# A nanobody against the S1 domain of RRP44

The starting design was a nanobody that sat with its CDR2 and CDR3 loops across the strands of its target, the S1 domain of the vertebrate exosome exonuclease RRP44. All structures and binding effects here were predicted by computation, and none was measured.

Target sequence: MAQYAQRSSVAFHMQLFFKSKGVVSEEGFVLFVRKNAVVVLIPKYGLEGTVFFDSKDLKLNVTFDEEGPTLCVEGIGLNMFDRVCVRVSLDSSNLQHQRIRMHLVRPEV

Starting nanobody: QVQLQESGGGLVQAGGSLRLSCAASGFTFSSWVMGWYRQAPGKEREFVAAINTRLRTLYADSVKGRFTISRDNAKNTVYLQMNSLKPEDTAVYYCAAQYDRNDQGISYWGQGTQVTVSS

Computed backbone of the complex, before any changes:
């Protein structure tokens, strides 16, 4: 009970926070590098999110190097523990399944 | 199965030093990001430091230059050397372990060790 309620409360708390704040830019760090995405931690909130680079609308040039690992997006390399800035928002398009969304602001790609 | 055991906490005067240790078992330690978080009474748990598998480190601004995180993969242990301690560093310090997975968040937490800095 307490463990389950604790997990639900954390998710709900962050959703309420961003609902009240709207779209926010925050400093964060790359935790993990994946083939078409990076996982970002925002230490201020203890919040993780995934930034994806596989949008068909933007047709970004993305290459992945397993040796880093490094994800190169439009010629800019992203490595684990690189400092980044992300835009964070609440996606409320499905009221039954609201999600935190993150987009890279710095470096600009 | 997976266990993280902190040690090294205690009472110390302002300006003093402590070294925290976290012994890990039950997983492939060298493949995980290790970190330290802390929680003061009445406050939310906050990030302190992390060290990744390539030995790069991150620090909260409030501890940068005073705290040093390190790891010994042969001993499955992560350390936090805390120098120039201040009363605001008083908190329960938690060891944290994280690997890349589809879930968000820290994969495992330790039980915590109390650090108290007297003025």
């Amino acid at each position: 009970m307490a463990q389950y309620a604790q997990r639900s409360s954390v998710a709900f708390h962050m959703q309420l926070f961003f609902k009240s704040k709207g779209v926010v830019s925050e400093e964060g760090f790359v935790l993990f590098v994946r083939k078409n995405a990076v996982v970002v931690l925002i230490p201020k909130y203890g919040l993780e999110g995934t930034v994806f680079f596989d949008s068909k609308d933007l047709k970004l040039n993305v290459t992945f190097d397993e040796e880093g690992p490094t994800l190169c997006v439009e010629g800019i390399g992203l490595n684990m523990f690189d400092r980044v800035c992300v835009r964070v928002s609440l996606d409320s398009s499905n009221l039954q399944h609201q999600r935190i969304r993150m987009h890279l602001v710095r470096p600009e790609v | 199965q997976v266990q993280l055991q902190e040690s090294g906490g205690g009472l110390v005067q302002a300006g003093g030093s402590l070294r925290l240790s976290c012994a890990a078992s039950g997983f492939t330690f060298s493949s995980w990001v290790m970190g330290w978080y802390r929680q003061a009474p009445g406050k939310e748990r906050e990030f302190v430091a992390a060290i990744n598998t390539r030995l790069r480190t991150l620090y909260a601004d409030s501890v940068k230059g005073r705290f040093t995180i390190s790891r010994d993969n042969a001993k499955n242990t992560v350390y936090l050397q805390m120098n120039s301690l201040k009363p605001e560093d008083t908190a329960v310090y938690y060891c944290a372990a994280q690997y890349d997975r589809n879930d968000q968040g820290i994969s495992y937490w330790g039980q915590g060790t109390q650090v108290t800095v007297s003025s």

Numbering is sequential along each chain and follows no antibody scheme. In CDR2, Ala50, Asn52, Arg56 and Leu58 gathered around target Phe81, and Arg56 paired with target Asp82. Val33 of CDR1 lay against target Phe32 and Phe81. In CDR3, Gln98 and Asp100 rested on target Phe32 and made polar contacts with target Glu48 and Arg34, respectively. Each round altered the parent, meaning the best design so far, and was compared with it.

## Round 1

Arg56→Tyr/Leu58→Trp put two aromatic residues into CDR2. Arg56 had touched target Phe81, hydrogen-bonded to the Met80 backbone and formed a salt bridge with Asp82, while Leu58 had covered target Phe29 and Phe81. Computed binding went down sharply, and the variant could not be placed reliably. Lost polar contacts or excess bulk may have been responsible.

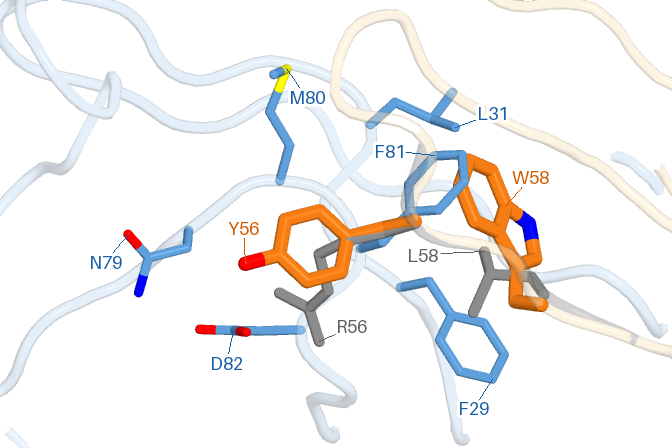
Arg56→Tyr/Leu58→Trp laid onto the parent's pose near target Phe29, Phe81 and Asp82, with old side chains gray, new ones orange and target residues blue. Here and below, any dashes link polar atoms that lie close in one sampled model; the text goes by what most predictions agree on, which may be fewer bonds.

## Round 2

In Thr57→Ala/Gln98→Tyr, the threonine had only grazed target Phe81, whereas the glutamine had contacted target Phe32 and hydrogen-bonded to Glu48. The calculation favored the pair, which became the parent. Tyr98 spread over target Leu31, Phe32 and Leu41, and a shifted pose brought the binder's N-terminus against target Tyr4 and Ala5. Ala57 stayed peripheral, so the ring's cover of a hydrophobic patch was the likelier cause, though it was not tested alone.

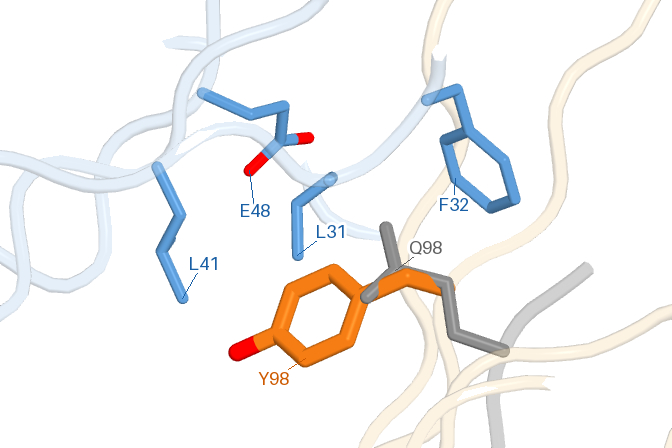
Gln98→Tyr with target Leu31, Phe32, Leu41 and Glu48.

## Round 3

Asn52→Ile/Tyr98→Leu replaced an amide beside target Phe81 and the ring lying on target Leu31, Phe32 and Leu41. By the model, this variant was far less likely to bind. The pose moved, and although Ile52 reached target Phe29 and Phe81, Leu98 only brushed target Leu41 and Pro43. Binder Val33 also left both of its aromatic partners. Leucine probably could not fill the ring's place, but Ile52 may have contributed.

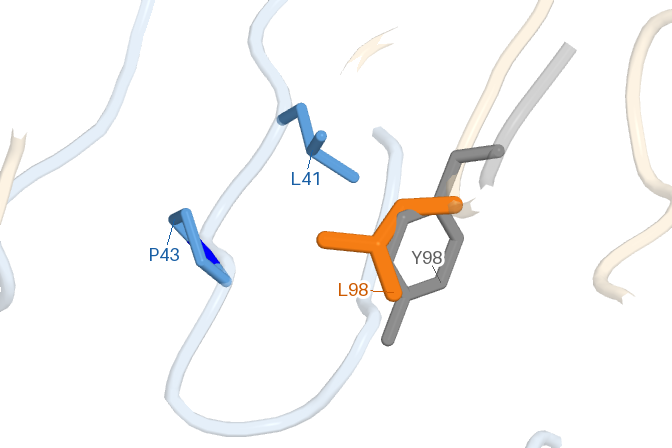
Tyr98→Leu near target Leu41 and Pro43, with the parent laid onto the new pose.

## Round 4

Gly105→Leu added a side chain where CDR3 had made only faint contact with target Arg34 and Glu48. Computed binding went up, and the substitution was kept. Leu105 settled against target Leu31, Phe32 and Glu48, while a change of pose drew binder Val2 and Leu4 away from target Ala5. Burying more of the hydrophobic patch apparently outweighed that loss.

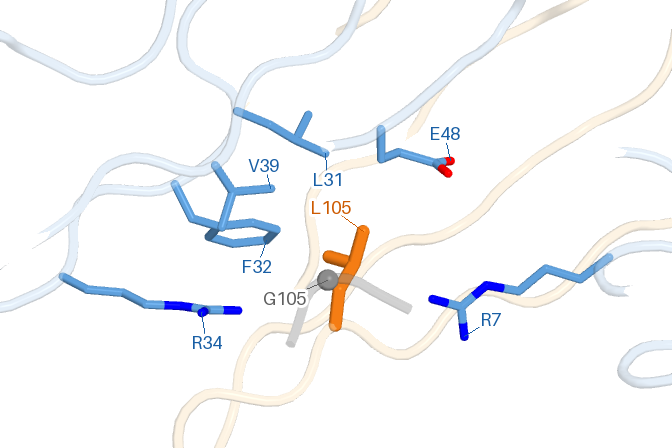
Gly105→Leu with target Leu31, Phe32, Arg34 and Glu48.

## Round 5

Tyr108→Phe removed the hydroxyl from a CDR3 residue that skimmed target Gln3. Computed binding was essentially unchanged, and the parent stayed. Phenylalanine made the same marginal contact, suggesting that the hydroxyl had contributed little.

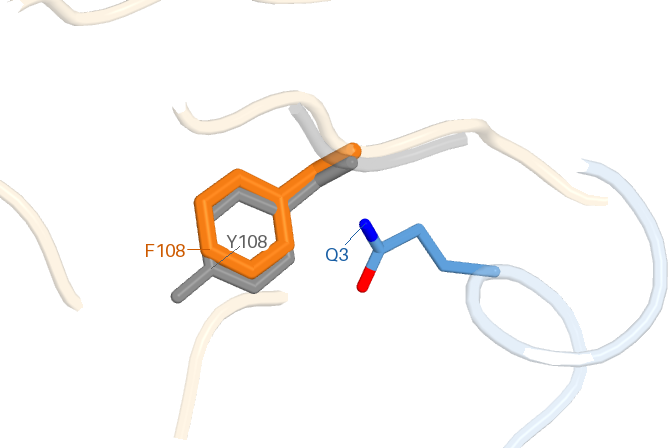
Tyr108→Phe beside target Gln3.

## Round 6

Ala50→Pro/Arg56→Thr/Asp100→Asn altered a contact with target Phe81 and both residues that formed salt bridges, to target Asp82 and Arg34. The set was disfavored by the calculation. Pro50 touched target Phe29 and Phe81, Thr56 retained only its packing against Phe81, and Asn100 held target Arg34 through a neutral hydrogen bond. Losing the charge pairs was a plausible cause, although proline could also have strained the backbone.

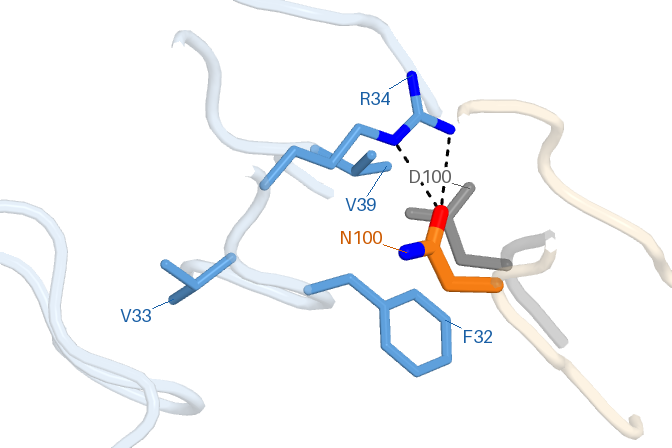
Asp100→Asn with target Phe32, Arg34 and Val39.

## Round 7

Ala57→Thr/Leu58→Ile/Ile106→Leu restored the original threonine and swapped two side chains for their isomers. Ala57 had grazed target Phe81, Leu58 had lain on target Phe29 and Phe81, and Ile106 in CDR3 had lacked a steady partner. The variant was more likely to bind, by the model, and became the parent. Ile58 kept both aromatic contacts and added target Arg83, Leu106 lightly touched target Ala5 and Gln6, and Thr57 remained marginal. A closer fit at position 58 may have helped, but the three effects were not separated.

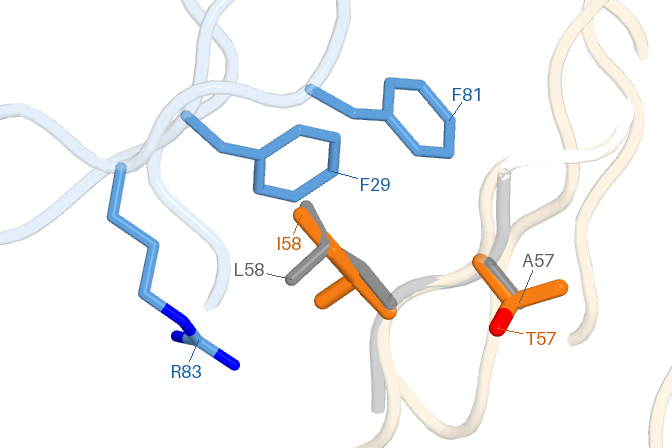
Ala57→Thr/Leu58→Ile with target Phe29, Phe81 and Arg83.

## Round 8

Val33→Met/Thr57→Tyr/Tyr59→Glu changed the valine against target Phe32 and Phe81, together with CDR2 residues at the fringes of target Phe81 and Arg83. Computed binding fell. Met33 reached target Leu31 and binder Asp61 paired with target Arg83, but Tyr98 and Leu105 lost their hold on that leucine, and framework Phe47 left target Phe29. Methionine may have displaced its neighbors, though the other substitutions could share the blame.

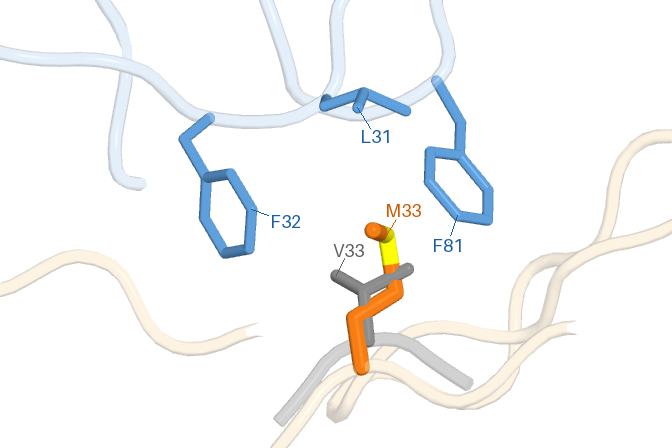
Val33→Met with target Leu31, Phe32 and Phe81.

## Round 9

Asp103→Asn/Gln104→Glu moved a negative charge one step along CDR3. Asp103 had leaned on target Arg34 and bonded to it through its own backbone, while Gln104 had scarcely reached it. The calculation showed no preference, and the parent was retained. The contacts persisted, as expected of a hydrogen bond that did not rely on side-chain charge.

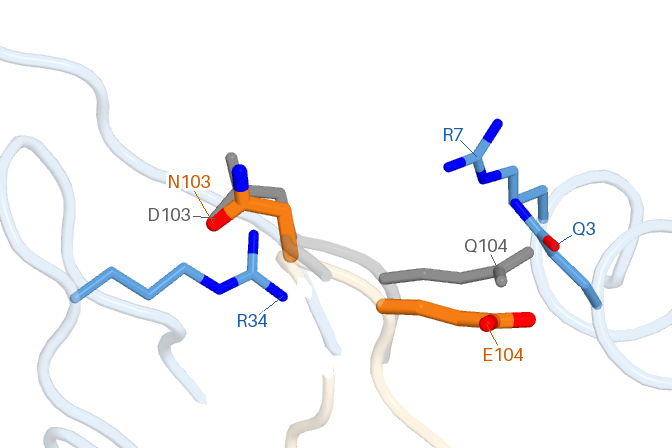
Asp103→Asn/Gln104→Glu with target Gln3, Arg7 and Arg34.

## Round 10

Asp100→Trp exchanged the acid that touched target Phe32 and paired with Arg34 for a large ring. This made binding less likely, by the model. Tryptophan added target Val39 to its contacts but could form no salt bridge. Binder Asp103 also let go of target Arg34, and Arg56 lost a hydrogen bond to the target Phe81 backbone. The extra packing seemingly did not repay the polar losses.

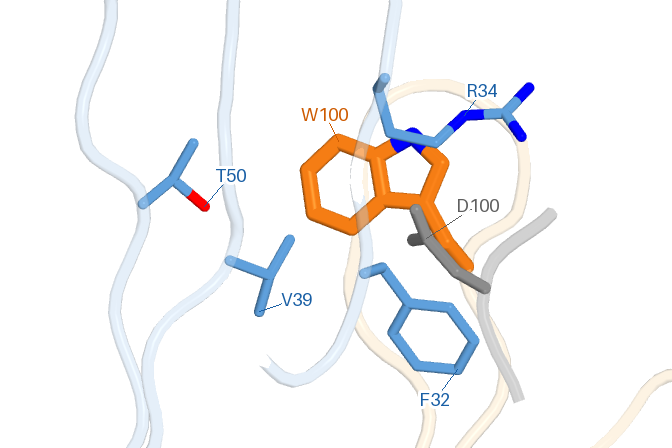
Asp100→Trp with target Phe32, Arg34, Val39 and Thr50.

## Round 11

Ile51→Trp/Thr53→Val involved CDR2 residues in glancing contact with target Phe81 and Met80, respectively. The calculation disfavored the pair. Val53 now rested on target Met80, Trp51 stayed marginal, and several contacts appeared elsewhere, while Arg56 lost its bond to the target Phe81 backbone. These mixed changes did not clearly explain the result.

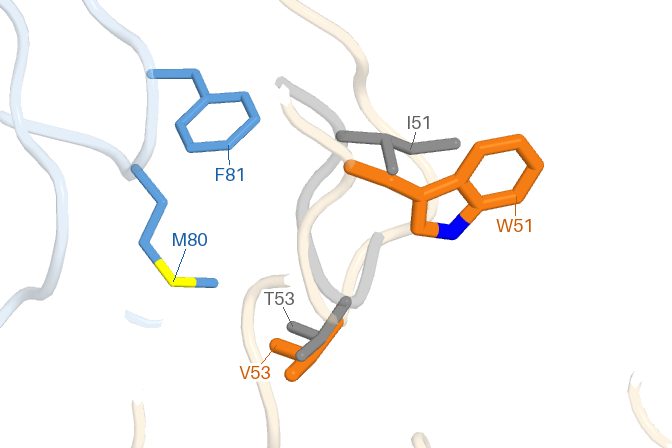
Ile51→Trp/Thr53→Val with target Met80 and Phe81.

## Round 12

Arg56→Ala/Asp100→Gly/Leu106→Asn shortened the partners of target Asp82 and Arg34 and put a polar group near target Ala5 and Gln6. Computed binding dropped steeply. In a shifted pose, Ala56 hardly reached target Phe81, Gly100 offered target Arg34 only a backbone hydrogen bond, and Asn106 brushed target Arg7. As in round 6, removal of both salt bridges probably mattered, here compounded by lost packing.

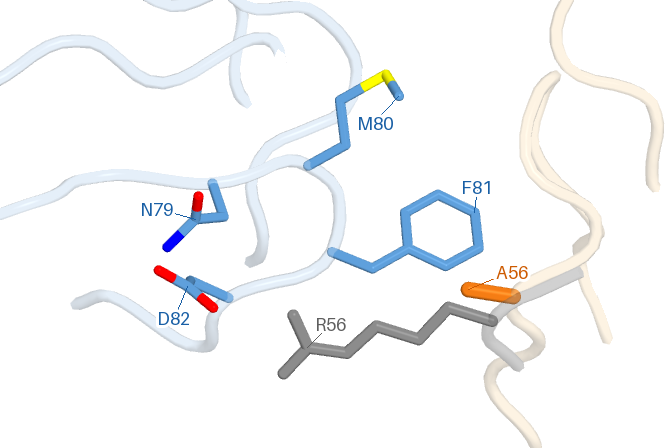
Arg56→Ala with target Met80, Phe81 and Asp82.

## Round 13

Asp100→Tyr placed a hydroxyl-bearing ring where the acid had met target Phe32 and Arg34. The variant was disfavored by the calculation. Like tryptophan, tyrosine gained target Val39 but gave up the salt bridge, and binder Asp103 again lost target Arg34. The two single substitutions suggested that a compact acid suited this site better than an aromatic ring.

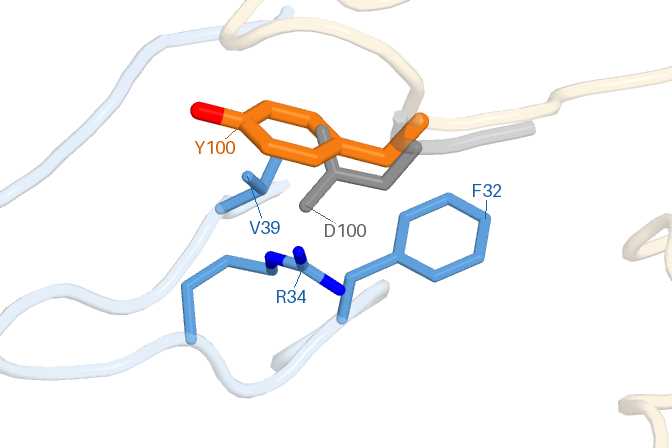
Asp100→Tyr with target Phe32, Arg34 and Val39.

## Round 14

Val33→Ala/Tyr59→Gly/Ser107→Ala trimmed the valine on target Phe32 and Phe81 and two residues loosely touching target Arg83 and Ala5. Computed binding held roughly level, and the parent stood. All three new residues made only slight contact, while Tyr98 gained target Leu41. The valine's packing appeared to be dispensable or compensated.

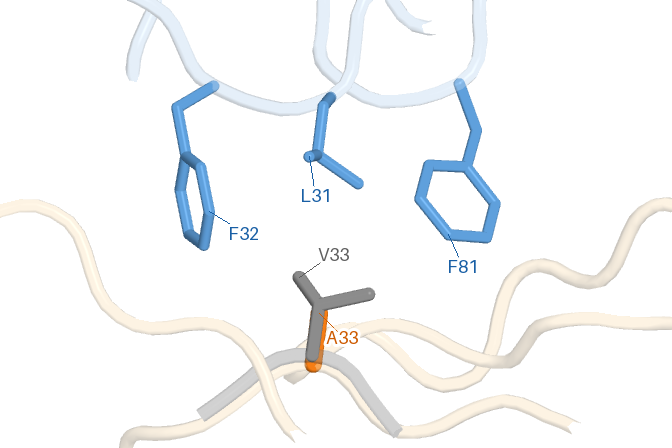
Val33→Ala with target Leu31, Phe32 and Phe81.

## Round 15

Val33→Ile/Gln104→Met enlarged the same valine and replaced the glutamine at the edge of target Arg34. By the model, binding was about as likely as before, so neither was kept. Ile33 added target Leu31 and Met80, Met104 stayed peripheral, and binder Asp103 formed a salt bridge with target Arg34. Why the extra contacts brought no gain was unclear.

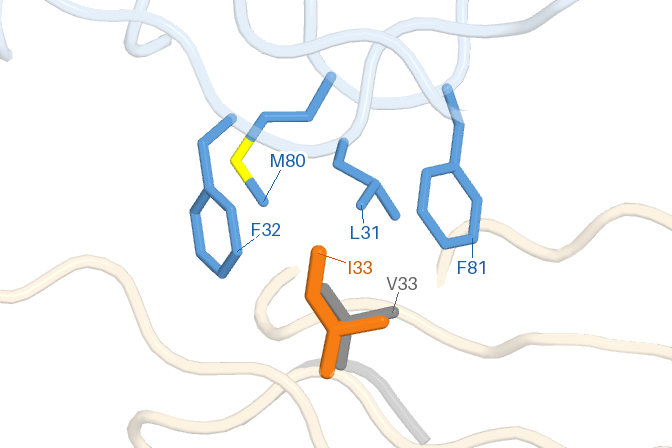
Val33→Ile with target Leu31, Phe32, Met80 and Phe81.

## Round 16

In Arg54→Lys/Asp103→Asn, the CDR2 arginine had hydrogen-bonded to the backbone of target Glu67 and Gly68, and the aspartate had contacted target Arg34. The calculation rated the variant on a par with the parent, which remained. Lys54 merely skirted the target loop, while Asn103 preserved the aspartate's contacts. The loop hydrogen bonds seemed to be worth little, perhaps because water could replace them.

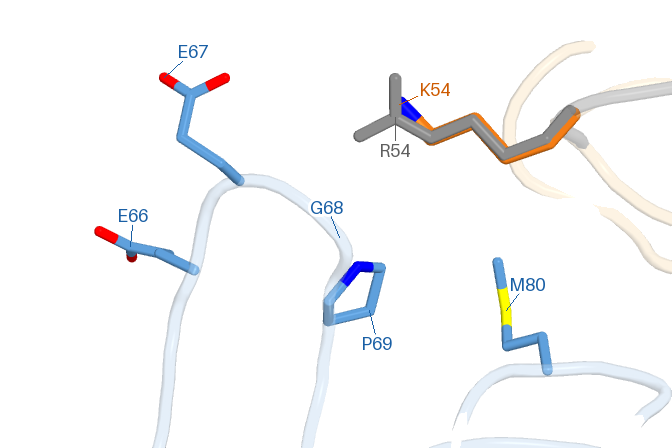
Arg54→Lys with target Glu67, Gly68 and Met80.

## Round 17

Asn52→Met/Arg56→Leu/Tyr108→Ile introduced three nonpolar side chains. Asn52 had touched target Phe81, Arg56 had engaged target Met80 through Asp82, and Tyr108 by now lay along target Gln3, Tyr4 and Ala5, bonding to the alanine's backbone. The calculation strongly disfavored the set. No dependable pose emerged, so the cause remained uncertain, though the result matched other variants lacking Arg56.

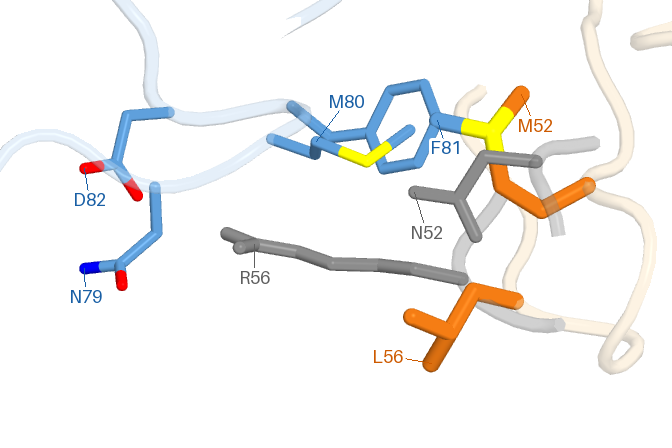
Asn52→Met/Arg56→Leu with target Met80, Phe81 and Asp82.

## Round 18

Ile51→Tyr/Tyr59→Asp/Asp100→Trp changed two residues bordering target Phe81 and Arg83, along with the acid paired to target Arg34. Computed binding went far down. Tyr51 remained marginal, Asp59 found no lasting partner, and Trp100 again traded the salt bridge for target Val39. Binder Arg54, Arg56 and Asp103 also lost hydrogen bonds. The decline exceeded that for Trp100 alone, implying a further cost from one or both CDR2 substitutions.

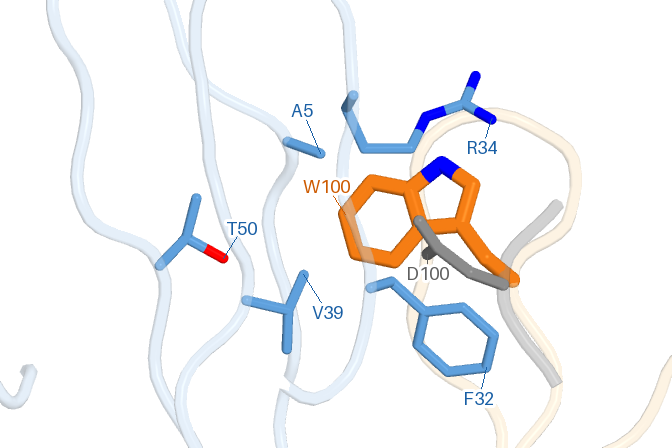
Asp100→Trp with target Ala5, Phe32, Arg34 and Val39.

## The final design

The best design was the parent established in round 7. It differed from the start by Leu58→Ile/Gln98→Tyr/Gly105→Leu/Ile106→Leu, and had a confidently predicted interface and far better computed binding.

Final nanobody: QVQLQESGGGLVQAGGSLRLSCAASGFTFSSWVMGWYRQAPGKEREFVAAINTRLRTIYADSVKGRFTISRDNAKNTVYLQMNSLKPEDTAVYYCAAYYDRNDQLLSYWGQGTQVTVSS

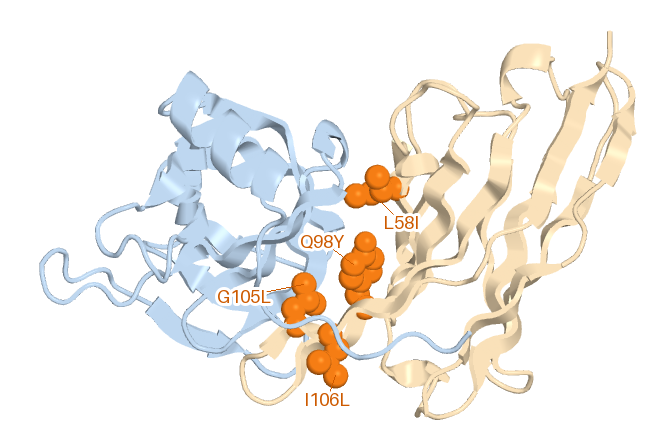
The final complex, with the target pale blue, the binder pale orange and side chains that differ from the start as orange spheres.

## What the target wants from a binder

The predictions favored covering two hydrophobic patches while pairing the charge beside each. At target Leu31 and Phe32, they preferred an aromatic tyrosine at binder position 98 and leucine at 105, the only gain traced to a single substitution, with the short acid Asp100 facing target Arg34. At target Phe29 and Phe81, the favored design used framework Phe47, compact Ala50 and Asn52, and branched Ile58, while the long, basic Arg56 reached target Asp82 and the adjacent backbone.

The calculations argued against exchanging those charges for hydrophobic bulk. Aromatic residues at binder position 100 lowered computed binding, as did every variant lacking Arg56, although that residue was never changed alone. Combinations with large rings at 51, methionine at 33 or leucine at 98 were also disfavored. Alanine or isoleucine at 33 and the changes tried at 54, 103, 104 and 107 were tolerated without predicted benefit.